# A nanobody against a Roseovarius ACT domain protein

The target was an ACT domain-containing protein from Roseovarius, possibly a single domain of it. The binding site spanned several strand residues, one face of a helix and the neighboring loops.

Target sequence: MEARFYCCDPLNTVSRVMDTARRMGLGFSTMSFDRTEDSLYVFDIVLSDPPEHLARNFIDRIANFVDLEPGQGA

Starting nanobody (VHH): EVQLVESGGGLVQPGGSLRLSCAASGFTYSIRLMSWVRQAPGKGLEWIGRIFSSGSTNYNPSLKSLVTISRDNSKNTLYLQMNSLRAEDTATYYCAKDGVHARIGGRIYLPFPYWGQGTTVTVSS

Modelled complex:
Amino acid sequence: MEARFYCCDPLNTVSRVMDTARRMGLGFSTMSFDRTEDSLYVFDIVLSDPPEHLARNFIDRIANFVDLEPGQGA
Amino acid sequence: EVQLVESGGGLVQPGGSLRLSCAASGFTYSIRLMSWVRQAPGKGLEWIGRIFSSGSTNYNPSLKSLVTISRDNSKNTLYLQMNSLRAEDTATYYCAKDGVHARIGGRIYLPFPYWGQGTTVTVSS
């Protein structure tokens, strides 16, 4: 499973994504993190062969907290 | 209550242009990342592009020459300008709050948490 998300507060957002994966027992094959040209951050992840249901559930969970304003999700 | 309302659809002749609007309301925070997607009759969803609050954009490469996305942050309004329309552009067009794209089992999965009802564009002579 591959996923790409954008965020403006990477310390907060990436931490939440990583904690979600840890709580769900998911493993990663690769992760990359880059700053884009317009002071935005992109995070790419590849999960280690999760069941499709679990992959979908993970993506649904993180979709609600990526790209939030600082302090909105705290 | 969070709402996204698309408008500006209708019947247009081939070669014509059209500007769609998406009004956002009910959010308690700035909407940072928005997308346009479309669905042609009998087809799956096709992502058109996204725009950040900064005005930066990313487009579907196959549509990049045909569309321009813009926004007015003071009005929480998103726009899609389409030019040189053809019959294959006939679709229902949606705006959505964006955040993540995924590929699960080789298929694209777009988990947009908020969607509009859509506005229909018909390109016909």
């Amino acid at each position: 499973m591959e996923a790409r998300f954008y965020c403006c507060d990477p310390l907060n957002t990436v931490s939440r994504v990583m904690d979600t994966a840890r709580r769900m027992g998911l493993g990663f094959s690769t992760m990359s993190f880059d700053r884009t040209e317009d002071s935005l951050y992109v995070f790419d992840i590849v999960l280690s062969d999760p069941p499709e249901h679990l992959a979908r559930n993970f993506i649904d969970r993180i979709a609600n907290f990526v790209d939030l304003e600082p302090g909105q999700g705290a | 209550e969070v709402q996204l309302v698309e408008s500006g659809g209708g019947l247009v002749q081939p070669g014509g242009s059209l500007r769609l609007s998406c009004a956002a309301s009910g959010f308690t925070y700035s909407i940072r990342l928005m997308s346009w997607v479309r669905q042609a009759p009998g087809k799956g969803l096709e992502w058109i592009g996204r725009i950040f609050s900064s005005g930066s954009t990313n487009y579907n490469p196959s549509l990049k020459s045909l569309v321009t996305i813009s926004r007015d942050n003071s009005k929480n309004t998103l726009y899609l300008q389409m030019n040189s329309l053809r019959a294959e552009d006939t679709a229902t067009y949606y705006c959505a709050k964006d955040g993540v794209h995924a590929r699960i089992g080789g298929r694209i999965y777009l988990p947009f948490p908020y969607w509009g009802q859509g506005t229909t564009v018909t390109v016909s002579s």

All structures, and every verdict on whether binding rose, fell or held steady, came from computation rather than measurement. Residues are numbered sequentially along each chain, not by an antibody scheme. Each candidate was compared with the parent, the best design so far, and its mutations were discarded unless stated otherwise.

In the starting model, the binder's CDR3 loop made backbone hydrogen bonds with target Glu2, Arg4 and Tyr6, while laying side chains against the target helix around Ile59. CDR1 reached target Asp67 and Glu69, and CDR2 met target Tyr6 and Leu40.

## The strand and its flanking loops

R32G + R103Q was predicted to impair binding. Binder Arg32 had formed a salt bridge with target Glu69 and rested against Cys8 and Asp67, while binder Arg103 had paired with the backbone of target Glu2. The candidate could not be placed reliably. Because glutamine can make the same backbone bond, the missing salt bridge seemed the likelier cause.

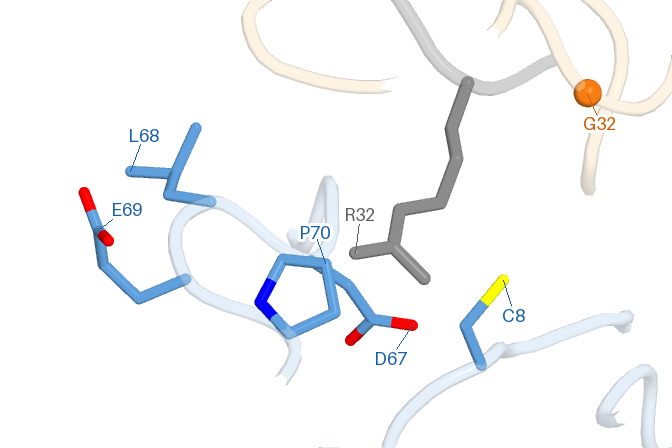
R32G, with the old side chain gray, the new residue orange, and target Cys8, Asp67 and Glu69 blue. Each close-up shows one of several predicted models, with close polar atoms joined by dashes; some don't hold up in repeat predictions, and the text doesn't count them.

F52D + A102G was disfavored by the calculation. Binder Phe52 had covered target Tyr6 and Leu40, and binder Ala102 had sat against target Ala3 and Ile59. No trustworthy arrangement emerged, but both mutations removed nonpolar surface, and glycine may also have loosened CDR3.

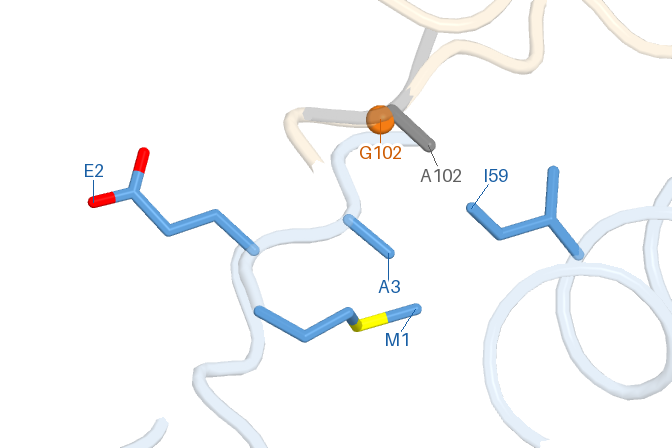
A102G beside target Met1, Glu2, Ala3 and Ile59.

S54R + P111A was predicted to be highly advantageous and became the parent. Binder Ser54 had only grazed target Asp38, whereas arginine formed a salt bridge with it, and neighboring binder Ser53 gained hydrogen bonds to the same aspartate. Binder Pro111 had pressed on target Ile59 and Ala63, which alanine merely brushed. The backbone bond from binder Gly99 to target Tyr6 disappeared, and binder Arg50 came close to the like-charged target Arg4. Better pairing with the acidic loop plausibly outweighed these costs, though neither mutation was tested alone.

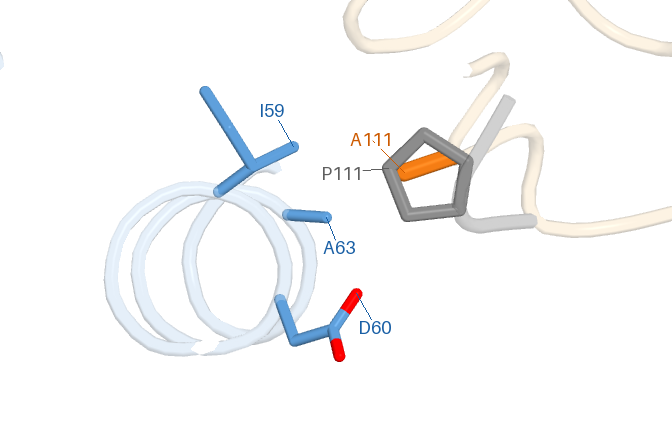
P111A facing target Ile59, Asp60 and Ala63.

With F52H + V100W, predicted affinity was much lower. Binder Val100 had nestled among target Phe5, Ile59, Ile62 and Ala63, and binder Phe52 had lain against target Tyr6, Glu37 and Leu40. The new complex was too uncertain to interpret. Tryptophan may have overfilled the hydrophobic pocket, while histidine offered a more polar ring than phenylalanine.

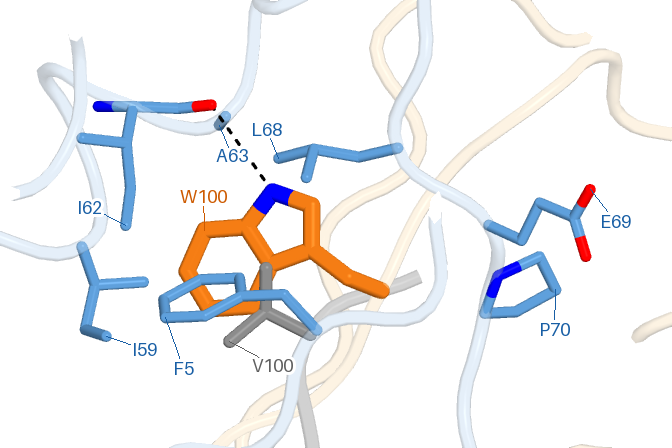
V100W among target Phe5, Ile59, Ile62 and Ala63.

S53L + I108T was favored by the calculation, and both mutations were carried forward. Binder Leu53 kept the backbone hydrogen bond to target Asp38 but lost the one made by serine's hydroxyl. Binder position 108 had no persistent target contact before or after. The contacts did not explain the gain.

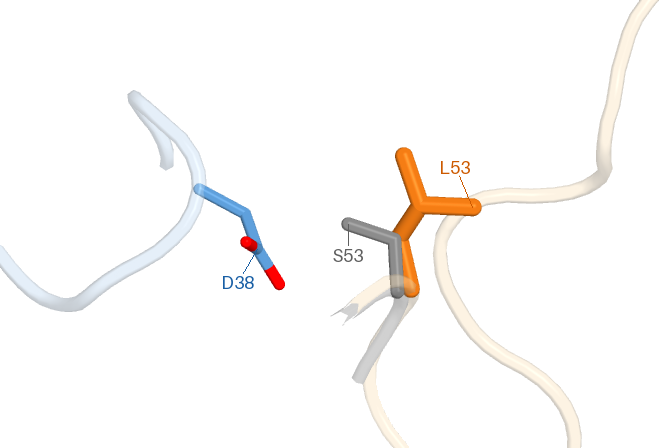
S53L next to target Asp38.

Y29T + A102I was predicted to be severely damaging. Binder Tyr29 had leaned on target Glu69, and binder Ala102 had fitted against target Ala3 and Ile59. The model gave no dependable placement, but branched isoleucine may have needed more room than the gap between strand and helix allowed.

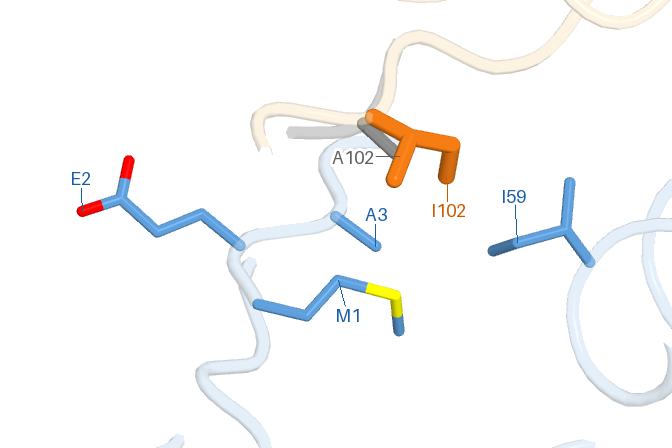
A102I near target Ala3 and Ile59.

F52S + N58P lowered predicted affinity. Binder Ser52 hydrogen-bonded to target Glu37 but gave up the ring's packing against Tyr6 and Leu40. Binder Asn58 had hydrogen-bonded to target Tyr6, whereas proline made no lasting contact. New interactions elsewhere, including a salt bridge from binder Lys97 to target Asp67, apparently did not compensate.

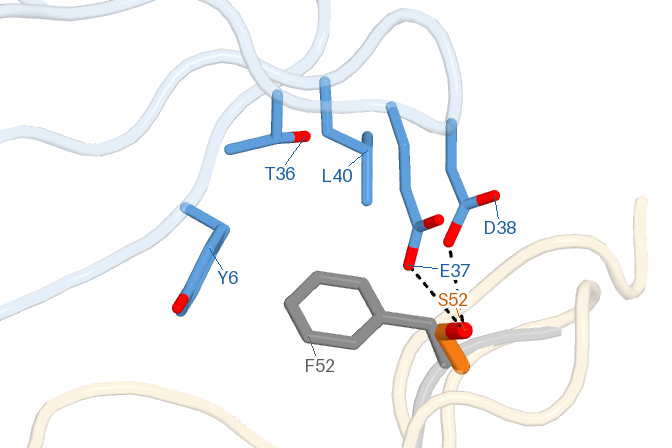
F52S with target Tyr6, Glu37 and Leu40.

## The helix face and its surroundings

V100M + H101D was strongly disfavored by the calculation. Binder Met100 occupied valine's hydrophobic pocket but lost its contact with target Val66. Binder Asp101 retained histidine's backbone bond to target Arg4 and formed no salt bridge, despite the opposite charges. Flexible methionine may have fitted less snugly than compact valine, although the aspartate could have shared the blame.

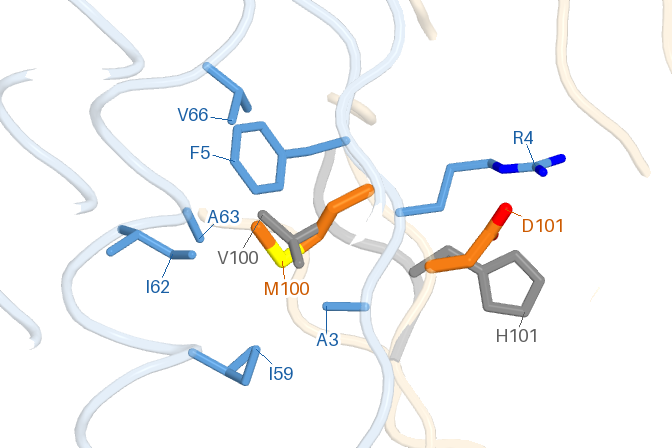
V100M + H101D with target Arg4, Phe5, Ile59 and Val66.

R32H + A111Y was predicted to be damaging. In this parent, binder Arg32 formed a salt bridge with target Glu69, hydrogen-bonded to the Leu68 backbone and lay against Leu40 and Pro70. Histidine, shorter and mostly neutral, only skimmed Pro70. Binder Tyr111 pressed more firmly than alanine on target Ile59, Asp60 and Ala63, but binder Tyr109 lost its Ile59 contact and its hydrogen bond to Asp60, suggesting that the rings competed for space.

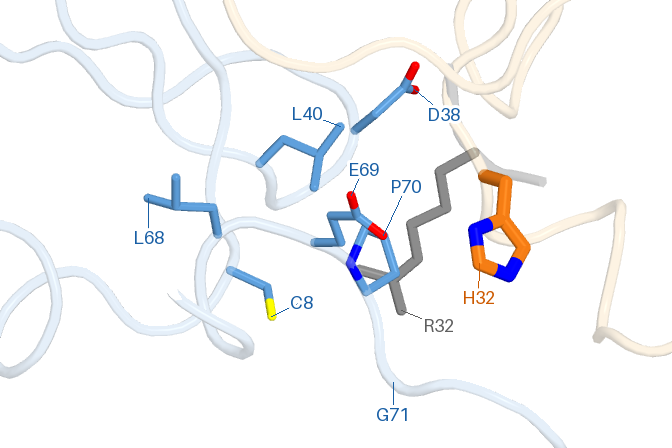
R32H near target Leu40, Leu68, Glu69 and Pro70.

For A102M + G105Y, predicted affinity fell sharply. Binder Met102 kept alanine's contacts and also reached target Ala55, which binder Ile104 ceased to touch. At binder position 105, a faint contact with target Glu52 gave way to an equally faint one with Asp49. Methionine may have crowded its neighbor, or the loop may have needed glycine's flexibility.

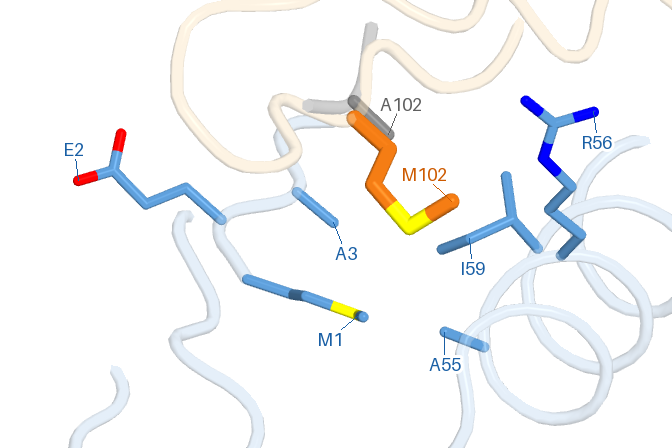
A102M beside target Ala3, Ala55 and Ile59.

R54S + V100M was predicted to impair binding greatly. Binder Arg54, which in this parent simply lay against target Asp38, became a serine that hydrogen-bonded to Glu37 and Asp38. Binder Met100 reached target Ala3 but lost Ala63 and Val66. This again suggested a poor fit for methionine, without separating that cost from the loss of arginine.

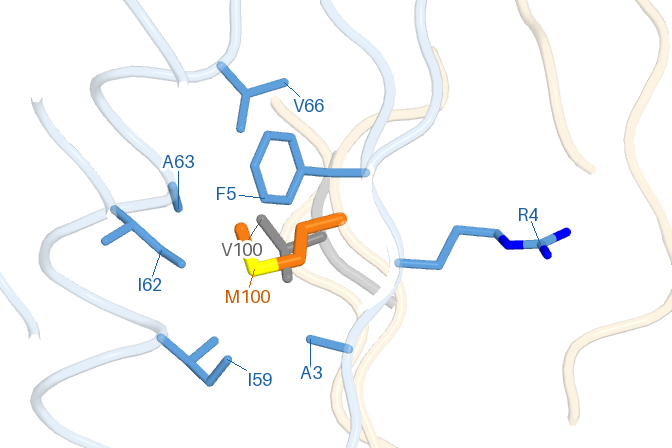
V100M among target Ala3, Phe5, Ala63 and Val66.

L33P + I104Y was predicted to be tolerated, with binding about unchanged, and the parent was retained. Binder Pro33 contacted target Tyr6 as leucine had. Binder Tyr104 kept isoleucine's contacts with target Met1, Glu52 and Ala55, lost Arg56, and added hydrogen bonds to the backbone of Pro50 and Glu52. This end of the helix apparently had room for a ring, with gains and losses roughly balancing.

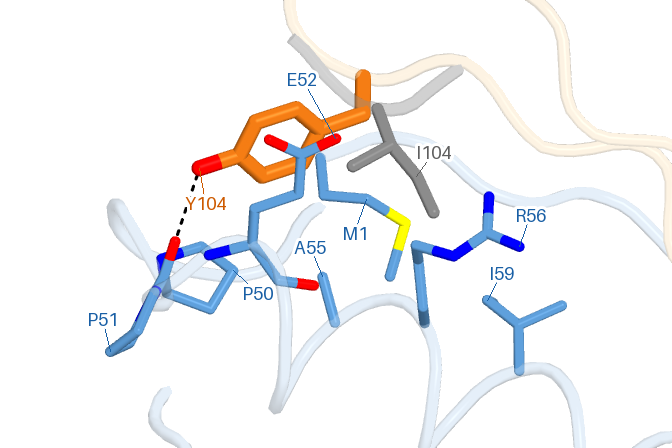
I104Y with target Met1, Pro50, Glu52 and Ala55.

## The charged rim and the core it borders

Y29R + R50Y gave a much lower predicted affinity. Binder Tyr29 had rested on target Glu69, but arginine only brushed Glu69 and Pro70 and formed no salt bridge. Binder Tyr50 kept arginine's contact with target Tyr6, added a hydrogen bond to it and removed the positive charge near Arg4. Those apparent gains may have been outweighed by the weaker CDR1 contact and by losses elsewhere, including the salt bridge from binder Arg107 to target Glu52.

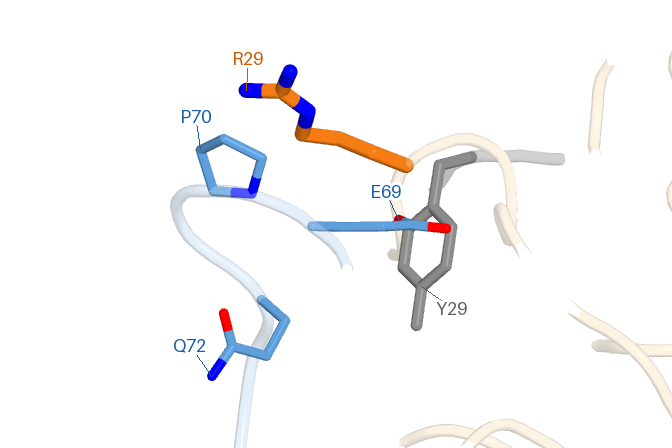
Y29R beside target Glu69, Pro70 and Gln72.

R50F + H101E was heavily disfavored by the calculation. Binder Phe50 still lay on target Tyr6, and binder Glu101 preserved the backbone bond to target Arg4 without gaining a salt bridge. Binder Leu53 lost its bond to target Asp38, but that had also happened in the tolerated candidate. Charge matching near Arg4 looked better on paper, and the contacts left the large penalty unexplained.

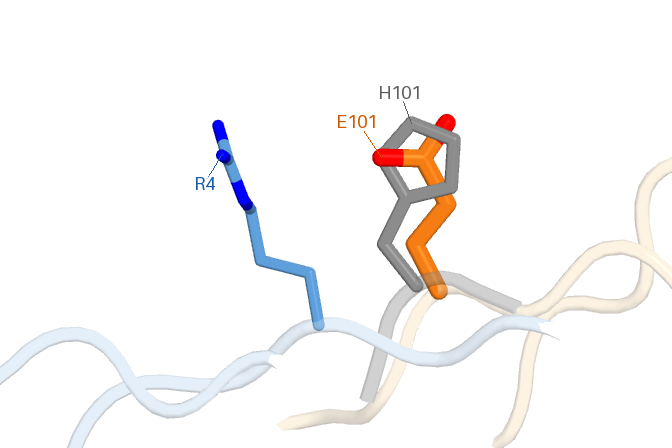
H101E next to target Arg4.

Y29D + R54Y was predicted to weaken binding. Binder Asp29 lost tyrosine's contact with target Glu69 and scarcely reached Gly71, while binder Tyr54 lay against target Asp38 as arginine had. Adding a negative charge and removing a positive one probably made the binder a poorer match for these acidic loops.

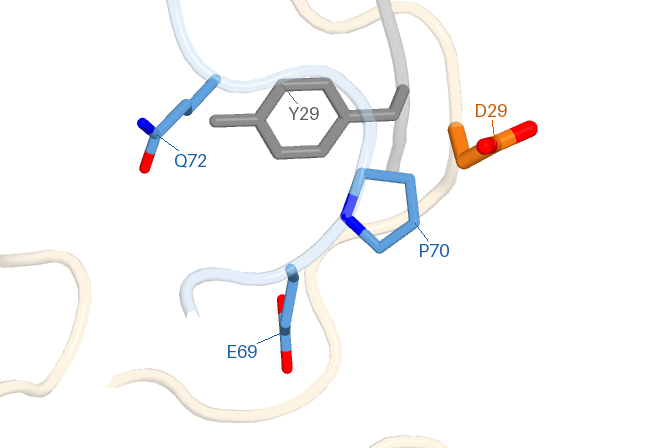
Y29D near target Glu69, Pro70 and Gln72.

With R32L + R103Y, predicted affinity was lower. Binder Leu32 still touched target Leu40 and made a backbone hydrogen bond to Glu69, but lost arginine's salt bridge and its contacts with Leu68 and Pro70. Binder Tyr103 kept the backbone pairing with target Glu2, so position 32 seemed the likelier source of harm.

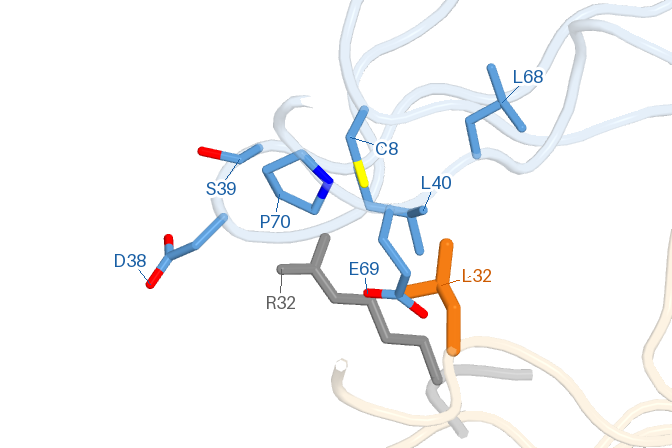
R32L with target Leu40, Leu68, Glu69 and Pro70.

R32Y + I104W was disfavored by the calculation. Binder Tyr32 contacted and hydrogen-bonded to target Glu69, but could not supply arginine's charge. Binder Trp104 stayed against target Met1, Glu52 and Arg56 while losing Ala55. A neutral hydrogen bond may have been a poor substitute for the salt bridge, though tryptophan's bulk could also have mattered.

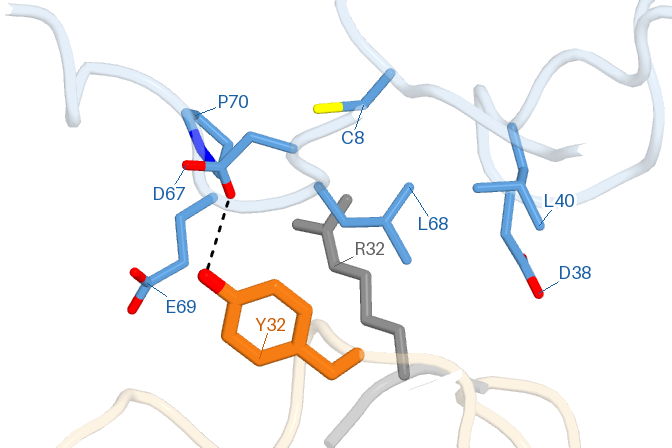
R32Y beside target Leu40, Glu69 and Pro70.

V100M + A111P was predicted to impair binding. Restoring binder Pro111 renewed the close contact with target Ile59 and Ala63, and the backbone bond from binder Gly99 to target Tyr6 returned. Binder Met100 again missed target Val66, a loss shared by every candidate carrying it and consistent with a pocket better shaped for valine.

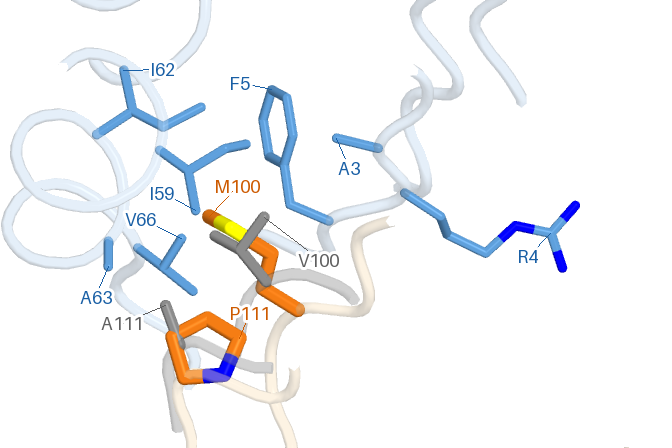
V100M + A111P with target Phe5, Ile59, Ala63 and Val66.

R103L + Y109E was predicted to be damaging. Binder Leu103 kept the backbone bond to target Glu2 and added packing there. Binder Tyr109 had stretched across target Arg56, Ile59 and Asp60 and hydrogen-bonded to Asp60, whereas glutamate offered only a salt bridge with Arg56. That ion pair probably could not replace the ring's broad coverage of the helix.

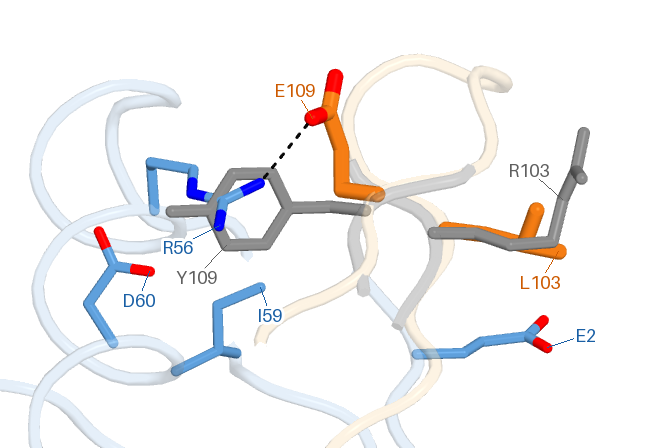
R103L + Y109E with target Glu2, Arg56, Ile59 and Asp60.

## The whole interface

The best design carried S53L + S54R + I108T + P111A. Its predicted binding was far better than that of the starting nanobody, and its interface was modelled with confidence.

Final sequence: EVQLVESGGGLVQPGGSLRLSCAASGFTYSIRLMSWVRQAPGKGLEWIGRIFLRGSTNYNPSLKSLVTISRDNSKNTLYLQMNSLRAEDTATYYCAKDGVHARIGGRTYLAFPYWGQGTTVTVSS

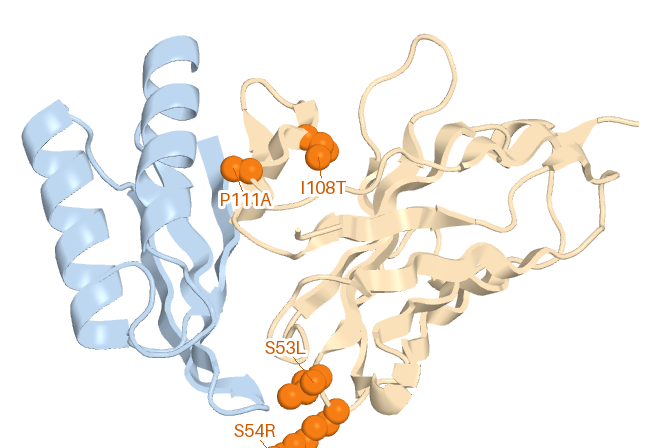
The final complex, with the target pale blue, the binder pale orange and the side chains that differ from the start as orange spheres.

Because mutations came in pairs, the preferences of single positions remained inferences. The predictions favored a CDR3 whose backbone paired with target Arg4 and Glu2 through binder positions 101 and 103. Beside that pairing, they favored compact nonpolar side chains: binder Val100 in the pocket around target Phe5, and Ala102 between strand and helix. The helix was best covered by binder Tyr109 together with isoleucine or tyrosine at 104.

Around this core, the predictions favored binder Arg32 and Arg54 facing target Glu69 and Asp38, respectively, and aromatic rings at binder positions 29 and 52. They argued against enlarging binder residue 100, replacing Ala102 with glycine or anything bulky, putting an aromatic in place of Arg50, or introducing acids at 29, 52, 101 or 109.